The target is coenzyme PQQ synthesis protein D (PqqD) from Bacillota.

Target sequence: MNNLLDFIPVKNEKYTWVENENGLISIIIKRDGFVDKLMQKAFNTPKKTTVDLDEIGSLVWKNINGKNSIEKIGNILIEHLNDTDFIYERLAKYIQMLNNNDFITFKK

Starting nanobody, numbered sequentially rather than by an antibody scheme: EVQLVESGGGLVQPGGSLRLSCAASGFIVIFSSMSWVRQAPGKGLEWVSYISGFDGTTNYADSVKGRFTISRDNSKNTLYLQMNSLRAEDTASYYCARKVNNQPGGFVWGQGTLVTVSS

Backbone model:
Amino acid sequence: MNNLLDFIPVKNEKYTWVENENGLISIIIKRDGFVDKLMQKAFNTPKKTTVDLDEIGSLVWKNINGKNSIEKIGNILIEHLNDTDFIYERLAKYIQMLNNNDFITFKK
Amino acid sequence: EVQLVESGGGLVQPGGSLRLSCAASGFIVIFSSMSWVRQAPGKGLEWVSYISGFDGTTNYADSVKGRFTISRDNSKNTLYLQMNSLRAEDTASYYCARKVNNQPGGFVWGQGTLVTVSS
Repeated sequence: MNNLLDFIPVKNEKYTWVENENGLISIIIKRDGFVDKLMQKAFNTPKKTTVDLDEIGSLVWKNINGKNSIEKIGNILIEHLNDTDFIYERLAKYIQMLNNNDFITFKK
Repeated sequence: EVQLVESGGGLVQPGGSLRLSCAASGFIVIFSSMSWVRQAPGKGLEWVSYISGFDGTTNYADSVKGRFTISRDNSKNTLYLQMNSLRAEDTASYYCARKVNNQPGGFVWGQGTLVTVSS
């Protein structure tokens, strides 16, 4: 069976993201389809959704570059964090969450 | 734009339970580090609970440990605070708060929901 830790994540290019001066990442999801524009006028819903990642999530995001396996990203987290208990399992869950929300894909 | 709307407050007797909700728009709750804070009448803000946007790790103020539970529902993009064994000291306006990256130490807060614990 394939081990998820051997997979190499790649950022989904359809999402814009920014890094602030403290190294924290925000992923930007624009809502500009026809139905979205009707909802924005009718219900005053937001034109965009921002996903603000915390320090650990931002470190993960910055190391998703199409070259690092999930295991390598986990090794990087171990070097930078004090609380590394079960870090590979915690990271794998986070990567699956990013993939389920279409923020990343995997190199095959 | 980010909006937070708290609900579920009300009048309850000591020992009772309430569940507070925080409906979110403009961001995704499960990726966000979020908190509940409260303000008793005439008092300052008190941090109550926290949930991590990385792995869902939770933390609680000592005054509420064992009685309150923070959680979230991805399908409704909503943060919850389950409050059990309520005491008069828990009377406060409760706010959900989300850390934002566009300013140092910045948070976005809702309008709050009032919880009154009285016999």

All structures and outcomes here are computed predictions, plausible but untested by experiment.

Round 1. Does G53F, in the binder's CDR2, hurt predicted binding?

Prediction: Yes, it hurts. The glycine only grazes target D54, Y94 and M97, and with phenylalanine there the binder cannot be placed reliably. A position with so little contact may still lack room for a ring. The starting design remains the baseline.

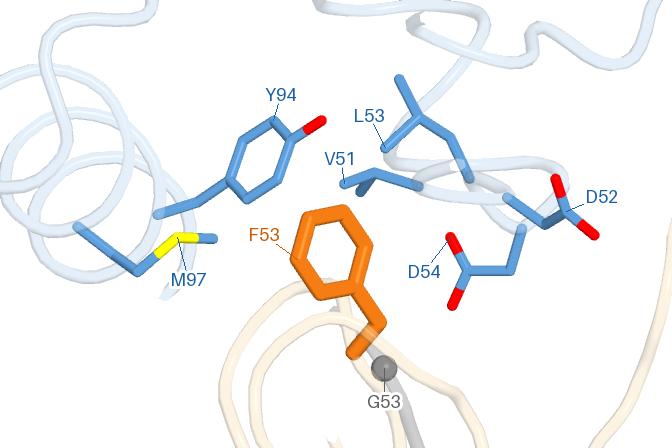
G53F near target D54, Y94 and M97, with the old side chain in gray, the new one in orange and target residues in blue. Throughout, dashed lines are the polar contacts of just the one model drawn; the text goes by what most predictions agree on, which may be fewer bonds.

Round 2. Is I30F, in CDR1, bad news for predicted binding?

Prediction: No, good news: modelled binding rises. Both side chains rest against target M97, but a broad ring may cover the methionine better. Elsewhere, binder G53 gains a backbone hydrogen bond to target D54 and binder E1 meets target P46, while binder G26 loses its backbone hydrogen bond with target T50. I30F joins the baseline.

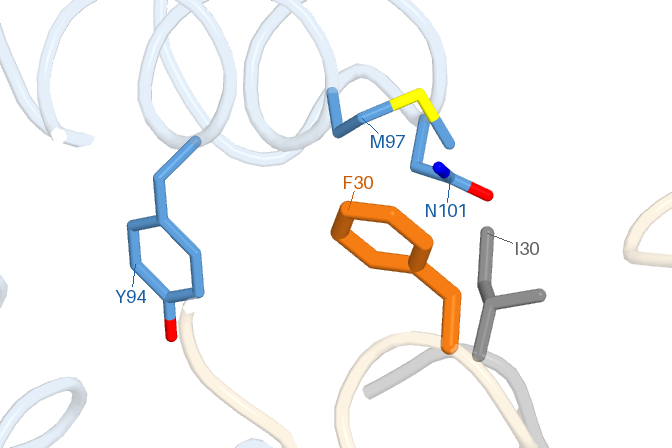
I30F with target Y94, M97 and N101.

Round 3. Is the G53R variant expected to be a stronger binder?

Prediction: No, it is a far weaker one. The glycine's backbone now bonds to target D54, whereas the variant has no dependable binding position. Arginine might seem a good partner for that aspartate, but its bulk probably outweighs any charge attraction. G53 stays.

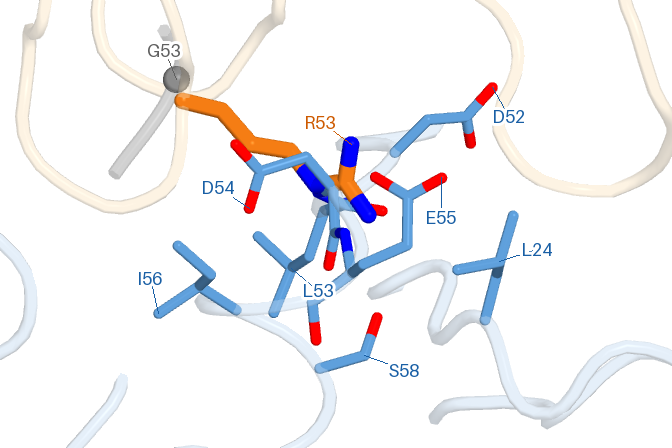
G53R laid onto the baseline pose, near target D52, D54 and E55.

Round 4. Is modelled binding preserved, improved, or reduced following F54M in CDR2?

Prediction: Greatly reduced. Binder F54 nestles among target I56, R90, L91 and Y94, and its backbone bonds to target D54. With methionine, the docking becomes uncertain. A flexible hydrophobic chain apparently cannot stand in for the rigid, flat ring, so F54 is kept.

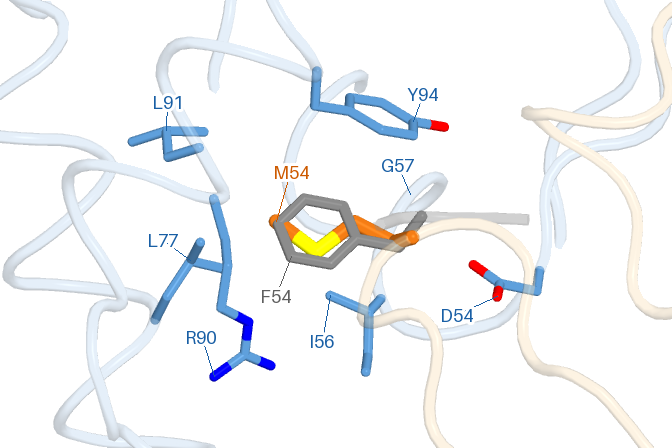
F54M among target I56, R90, L91 and Y94.

Round 5. Rate the CDR2 pair G53N and D55Y: helps, hurts, or neutral?

Prediction: Hurts badly. In the baseline, binder G53 bonds to target D54, and binder D55 lies against target R90 in a salt bridge. The variant yields no trustworthy complex. Crowding at position 53, loss of the charge pair, or both could be responsible. Neither mutation is kept.

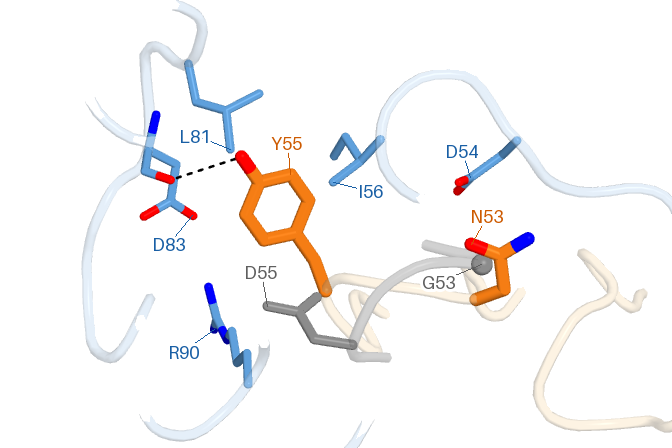
G53N and D55Y with target D54, I56 and R90.

Round 6. Does F54L hurt the binder's predicted binding?

Prediction: Yes, severely. Leucine replaces the ring held by target I56, R90, L91 and Y94, and no convincing fit emerges. Together with the methionine result, this suggests that the pocket needs phenylalanine's shape as well as its hydrophobicity. The baseline stands.

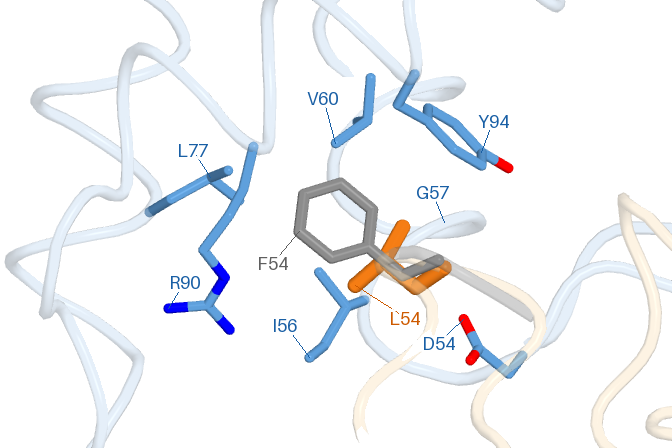
F54L laid onto the baseline pose, near target I56, R90 and Y94.

Round 7. Are F31N and S32R, together in CDR1, bad news for predicted binding?

Prediction: Yes, modelled binding suffers greatly. Binder F31 presses against target V51, L53, Y94, M97, L98, N101 and F103, while binder S32 just brushes target D52. The variant's placement is unresolved. Putting a small polar amide into that largely hydrophobic patch is a likely cost, though the arginine may contribute too. Both are dropped.

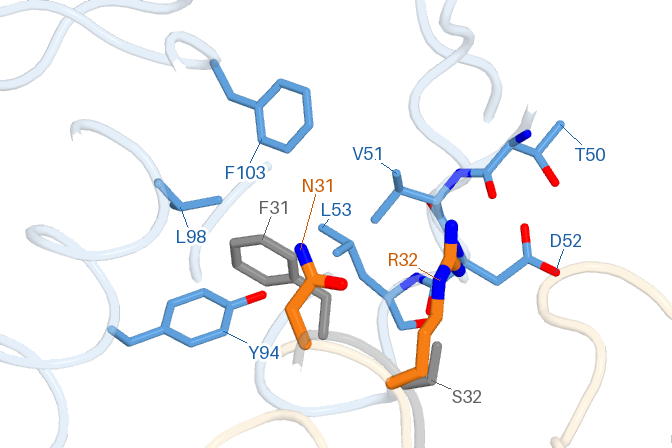
F31N and S32R laid onto the baseline pose, near target V51, D52, L53, Y94 and F103.

Round 8. Is the variant with N101F in the binder's CDR3 expected to bind more strongly?

Prediction: No, much more weakly. Binder N101 hydrogen-bonds through its backbone to target N20 and D52, and through its side chain to the backbone of target I25 and L53. It also leans on target L24 and D52. Phenylalanine cannot make the amide's bonds, which may be why the variant finds no clear position. The asparagine stays.

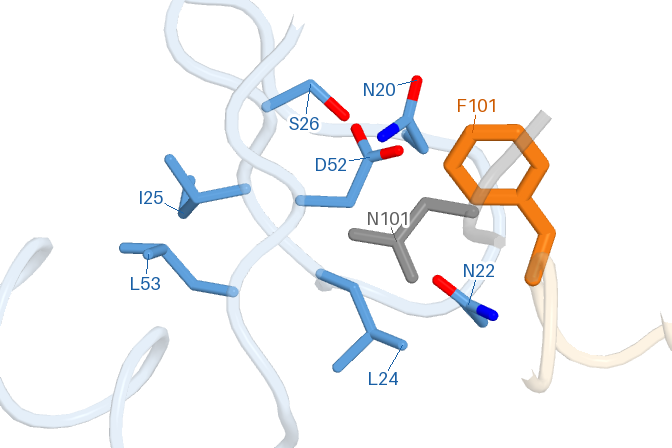
Binder N101F with target N20, L24, I25, D52 and L53.

Round 9. Is modelled binding preserved, improved, or reduced following F30Y?

Prediction: Preserved. Tyrosine lies on target M97 as phenylalanine does, so the added hydroxyl seems tolerated. Binder F31 loses its contact with target L53, and binder G53 its hydrogen bond to target D54, without an evident net cost. With no gain either, the baseline keeps F30.

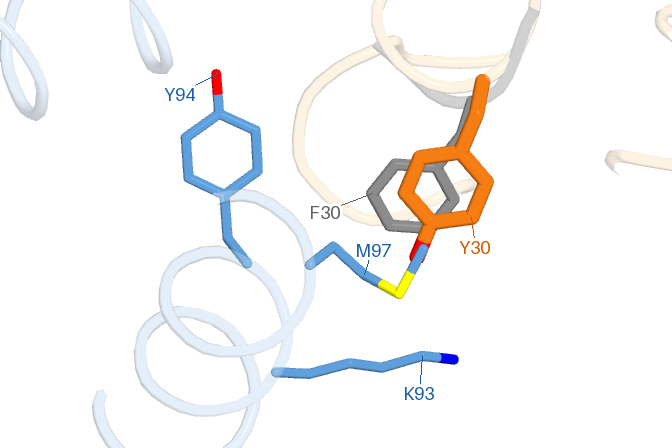
F30Y with target K93, Y94 and M97.

Round 10. Rate F30I with D55S: helps, hurts, or neutral?

Prediction: Hurts. Binder position 30 still contacts target M97. Serine at 55 stays against target R90 but trades the salt bridge for a hydrogen bond, and binder F54 picks up target V60. Undoing the helpful mutation of round 2 plausibly costs something, while the serine's own effect cannot be separated out. The pair is set aside.

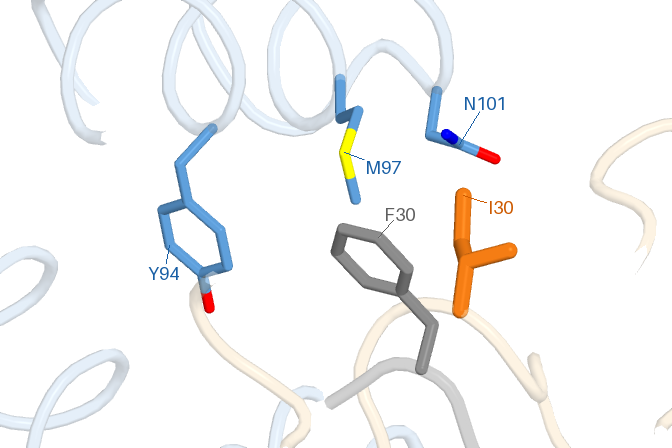
F30I with target Y94, M97 and N101.

Round 11. Do F27L in CDR1 and V100W in CDR3 hurt predicted binding?

Prediction: Yes, by a wide margin. Binder F27 only skims target T50, as binder V100 does target D52, yet the variant cannot be docked with confidence. Such light contacts do not explain the loss, and either mutation might disturb the shape of its loop. Neither is carried forward.

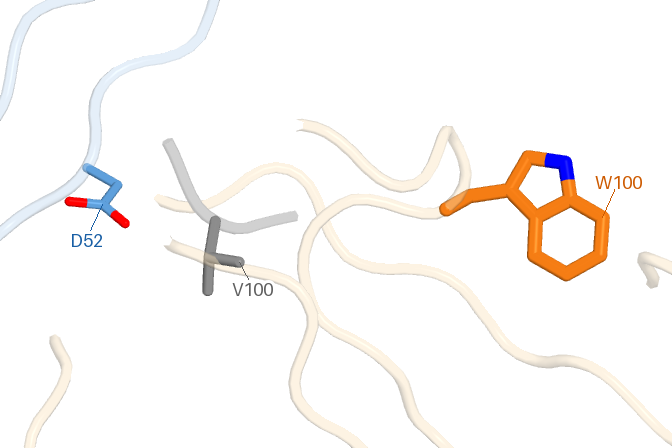
V100W laid onto the baseline pose, beside target D52.

Round 12. Is S32N with F54W bad news for predicted binding?

Prediction: Yes, modelled binding falls sharply. Binder S32 hardly reaches target D52, whereas binder F54 sits among target I56, R90, L91 and Y94. No reliable arrangement is found for the variant. Tryptophan may be too large for the pocket, but neither mutation is tested alone. The baseline is unchanged.

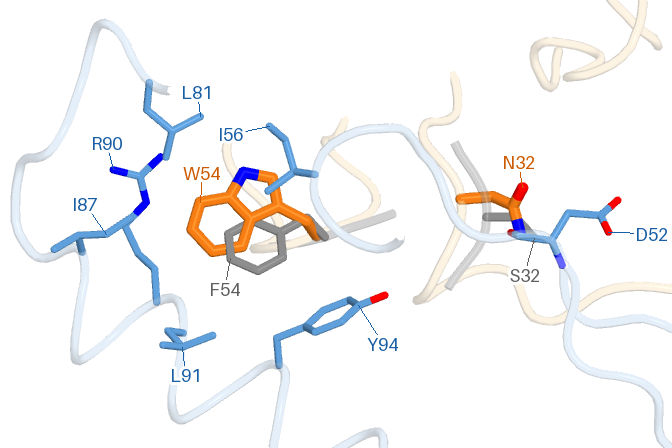
S32N and F54W with target D52, I56, R90 and Y94.

Round 13. Is the variant with F30Y and V100I expected to be a stronger binder?

Prediction: No, it is a weaker one. The ring at binder position 30 stays on target M97, position 100 remains at the fringe of target D52, and binder E1 loses touch with target P46. Since F30Y alone is neutral, the cost probably comes from the larger isoleucine or from the combination. Both mutations are left behind.

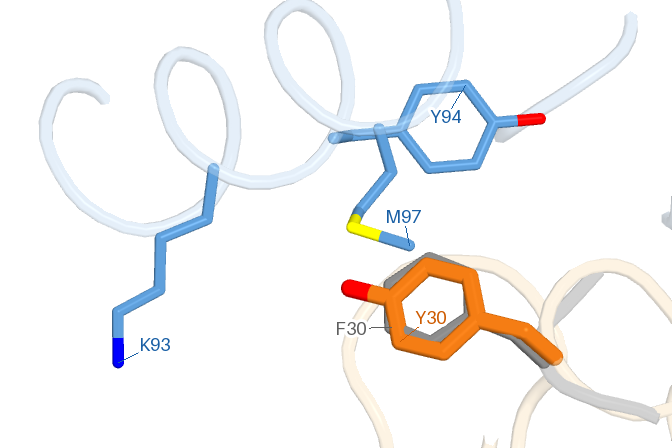
F30Y beside target K93, Y94 and M97.

Round 14. Is modelled binding preserved, improved, or reduced following F27M?

Prediction: Preserved. Phenylalanine grazes target T50, and methionine grazes target T49 and T50. Binder G26 also regains its backbone hydrogen bond with target T50. This peripheral position does not appear to need a ring, but the swap brings no clear benefit and F27 stays.

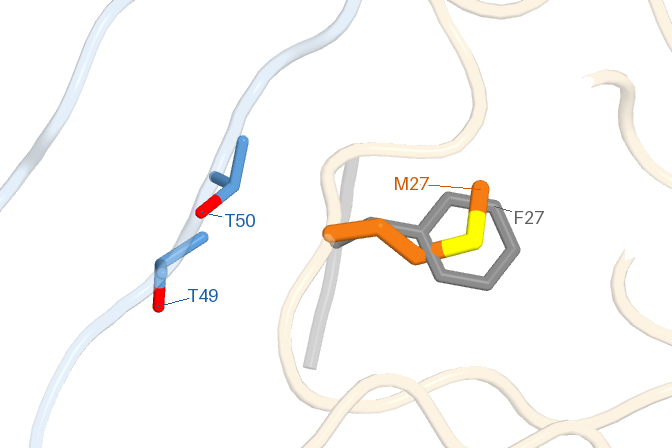
F27M with target T49 and T50.

Round 15. Rate F54M with D55S: helps, hurts, or neutral?

Prediction: Hurts greatly. The binder gives up both the ring beside target I56, L91 and Y94 and the salt bridge to target R90, and its position becomes uncertain. F54M alone is already very costly, and the neighbouring serine does not rescue it. The baseline holds.

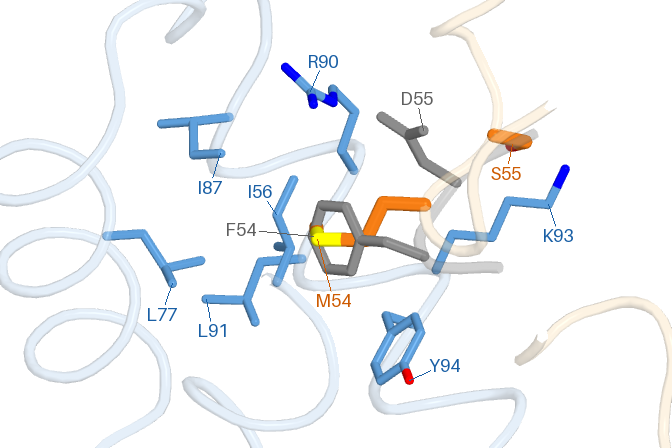
F54M and D55S with target I56, R90, L91 and Y94.

Round 16. Does F30Y with F54M hurt predicted binding?

Prediction: Yes, heavily. In the baseline, binder F30 covers target M97 and binder F54 occupies the pocket by target Y94, but the variant's contacts cannot be assigned reliably. The single mutations point to F54M as the cause, since it is damaging alone and F30Y is not. Neither is adopted.

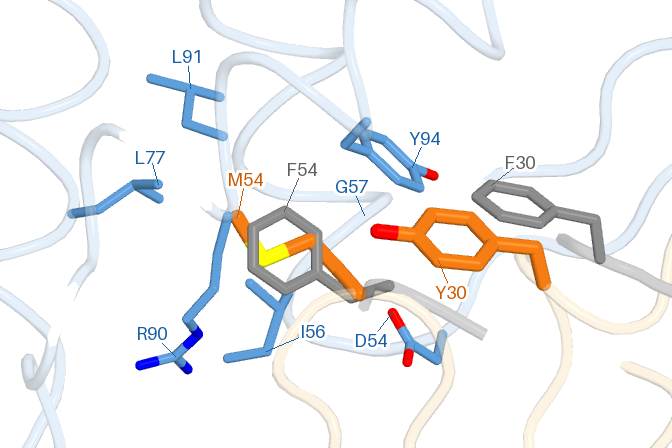
F54M and F30Y with target I56, R90, L91 and Y94.

Round 17. Is G53D bad news for predicted binding?

Prediction: Yes, modelled binding suffers badly. The glycine that bonds to target D54 becomes an acid, and no credible complex results. Charge repulsion may add to the cost, but aromatic and positive replacements also lose ground. Limited room or a need for glycine's backbone flexibility would better explain them all. G53 is retained.

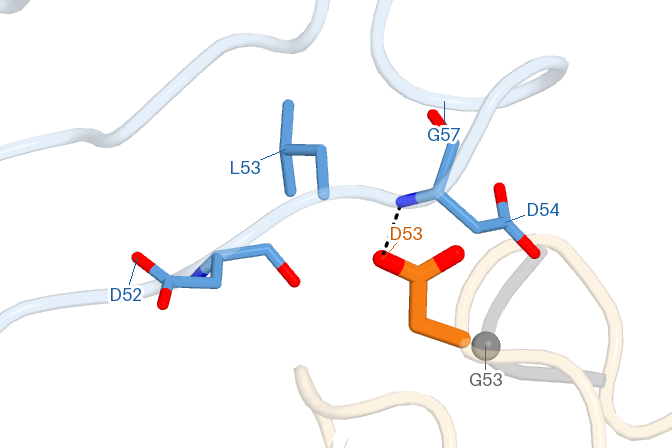
G53D with target D52, L53, D54 and G57.

Round 18. Is the variant with F54L and D55Q expected to be a stronger binder?

Prediction: No, it is far weaker. It lacks the ring that fits against target I56, L91 and Y94 and the charge that pairs with target R90, and it has no well-defined placement. F54L alone is enough for a large loss, so little can be inferred about glutamine. Both are discarded.

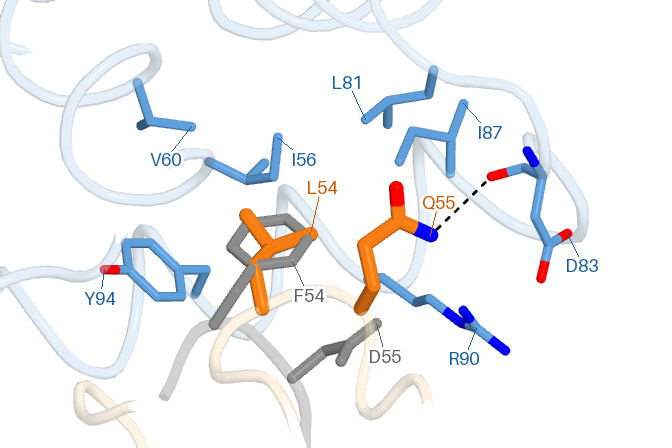
F54L and D55Q with target I56, I87, R90 and Y94.

Round 19. Is modelled binding preserved, improved, or reduced following S33E in CDR1 and D55S in CDR2?

Prediction: Greatly improved. Binder S33 hydrogen-bonds to target D54, and the longer glutamate lies against that residue instead. At binder position 55, the packing and salt bridge with target R90 give way to a serine hydrogen bond. Binder F31 also loses contact with target N101.

These contacts do not explain the gain, since placing two acids together and removing a salt bridge would usually look unfavorable. Neither mutation is tested alone on this baseline, so the credit belongs to the pair. Both are carried forward.

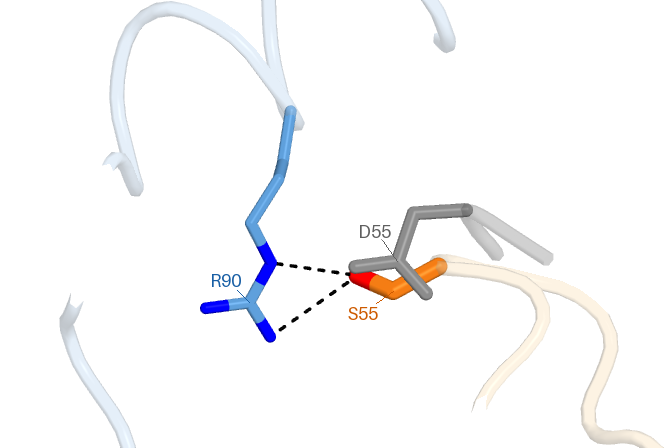
D55S with target R90.

The best design overall carries I30F, S33E and D55S. It has a confidently modelled interface and is predicted to bind far better than the starting nanobody.

Final sequence: EVQLVESGGGLVQPGGSLRLSCAASGFIVFFSEMSWVRQAPGKGLEWVSYISGFSGTTNYADSVKGRFTISRDNSKNTLYLQMNSLRAEDTASYYCARKVNNQPGGFVWGQGTLVTVSS

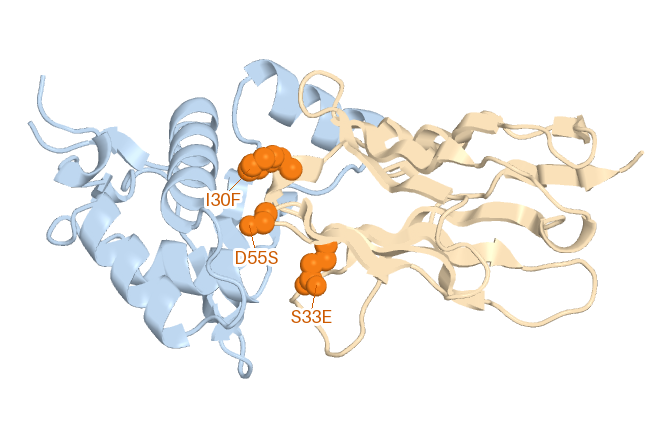
The whole final complex, with the target in pale blue, the binder in pale orange and the side chains from I30F, S33E and D55S as orange spheres.

The predictions favor a binder that covers PqqD's hydrophobic surface with aromatic rings from CDR1 and CDR2. In the final design, binder F31 lies against target V51, L53, Y94, M97, L98 and F103, with binder I28 alongside on target V51, N101 and F103. Binder F54 fits among target I56, L77, I87, R90, L91 and Y94, where neither leucine nor methionine can replace it. Binder F30 covers target K93, Y94 and M97. At that position phenylalanine does better than isoleucine, and tyrosine does about as well as phenylalanine.

Around those rings, the favored polar contacts center on target D52 and D54. Binder position 53 is best left as glycine, whose backbone joins that of binder F54 in bonding to target D54. In CDR3, the amide of binder N101 bonds to the target's backbone. Binder R98, which is never varied, forms a salt bridge with target D52 and a hydrogen bond to the backbone of target T50. Glutamate at binder position 33 and serine at 55 are favored as a pair, so a salt bridge to target R90 is not essential.

The predictions argue against adding a side chain at binder position 53, replacing the ring at 54, or swapping the amide at 101 for a hydrophobic ring. On evidence from paired mutations only, they also discourage a polar residue at 31 and extra bulk at 100.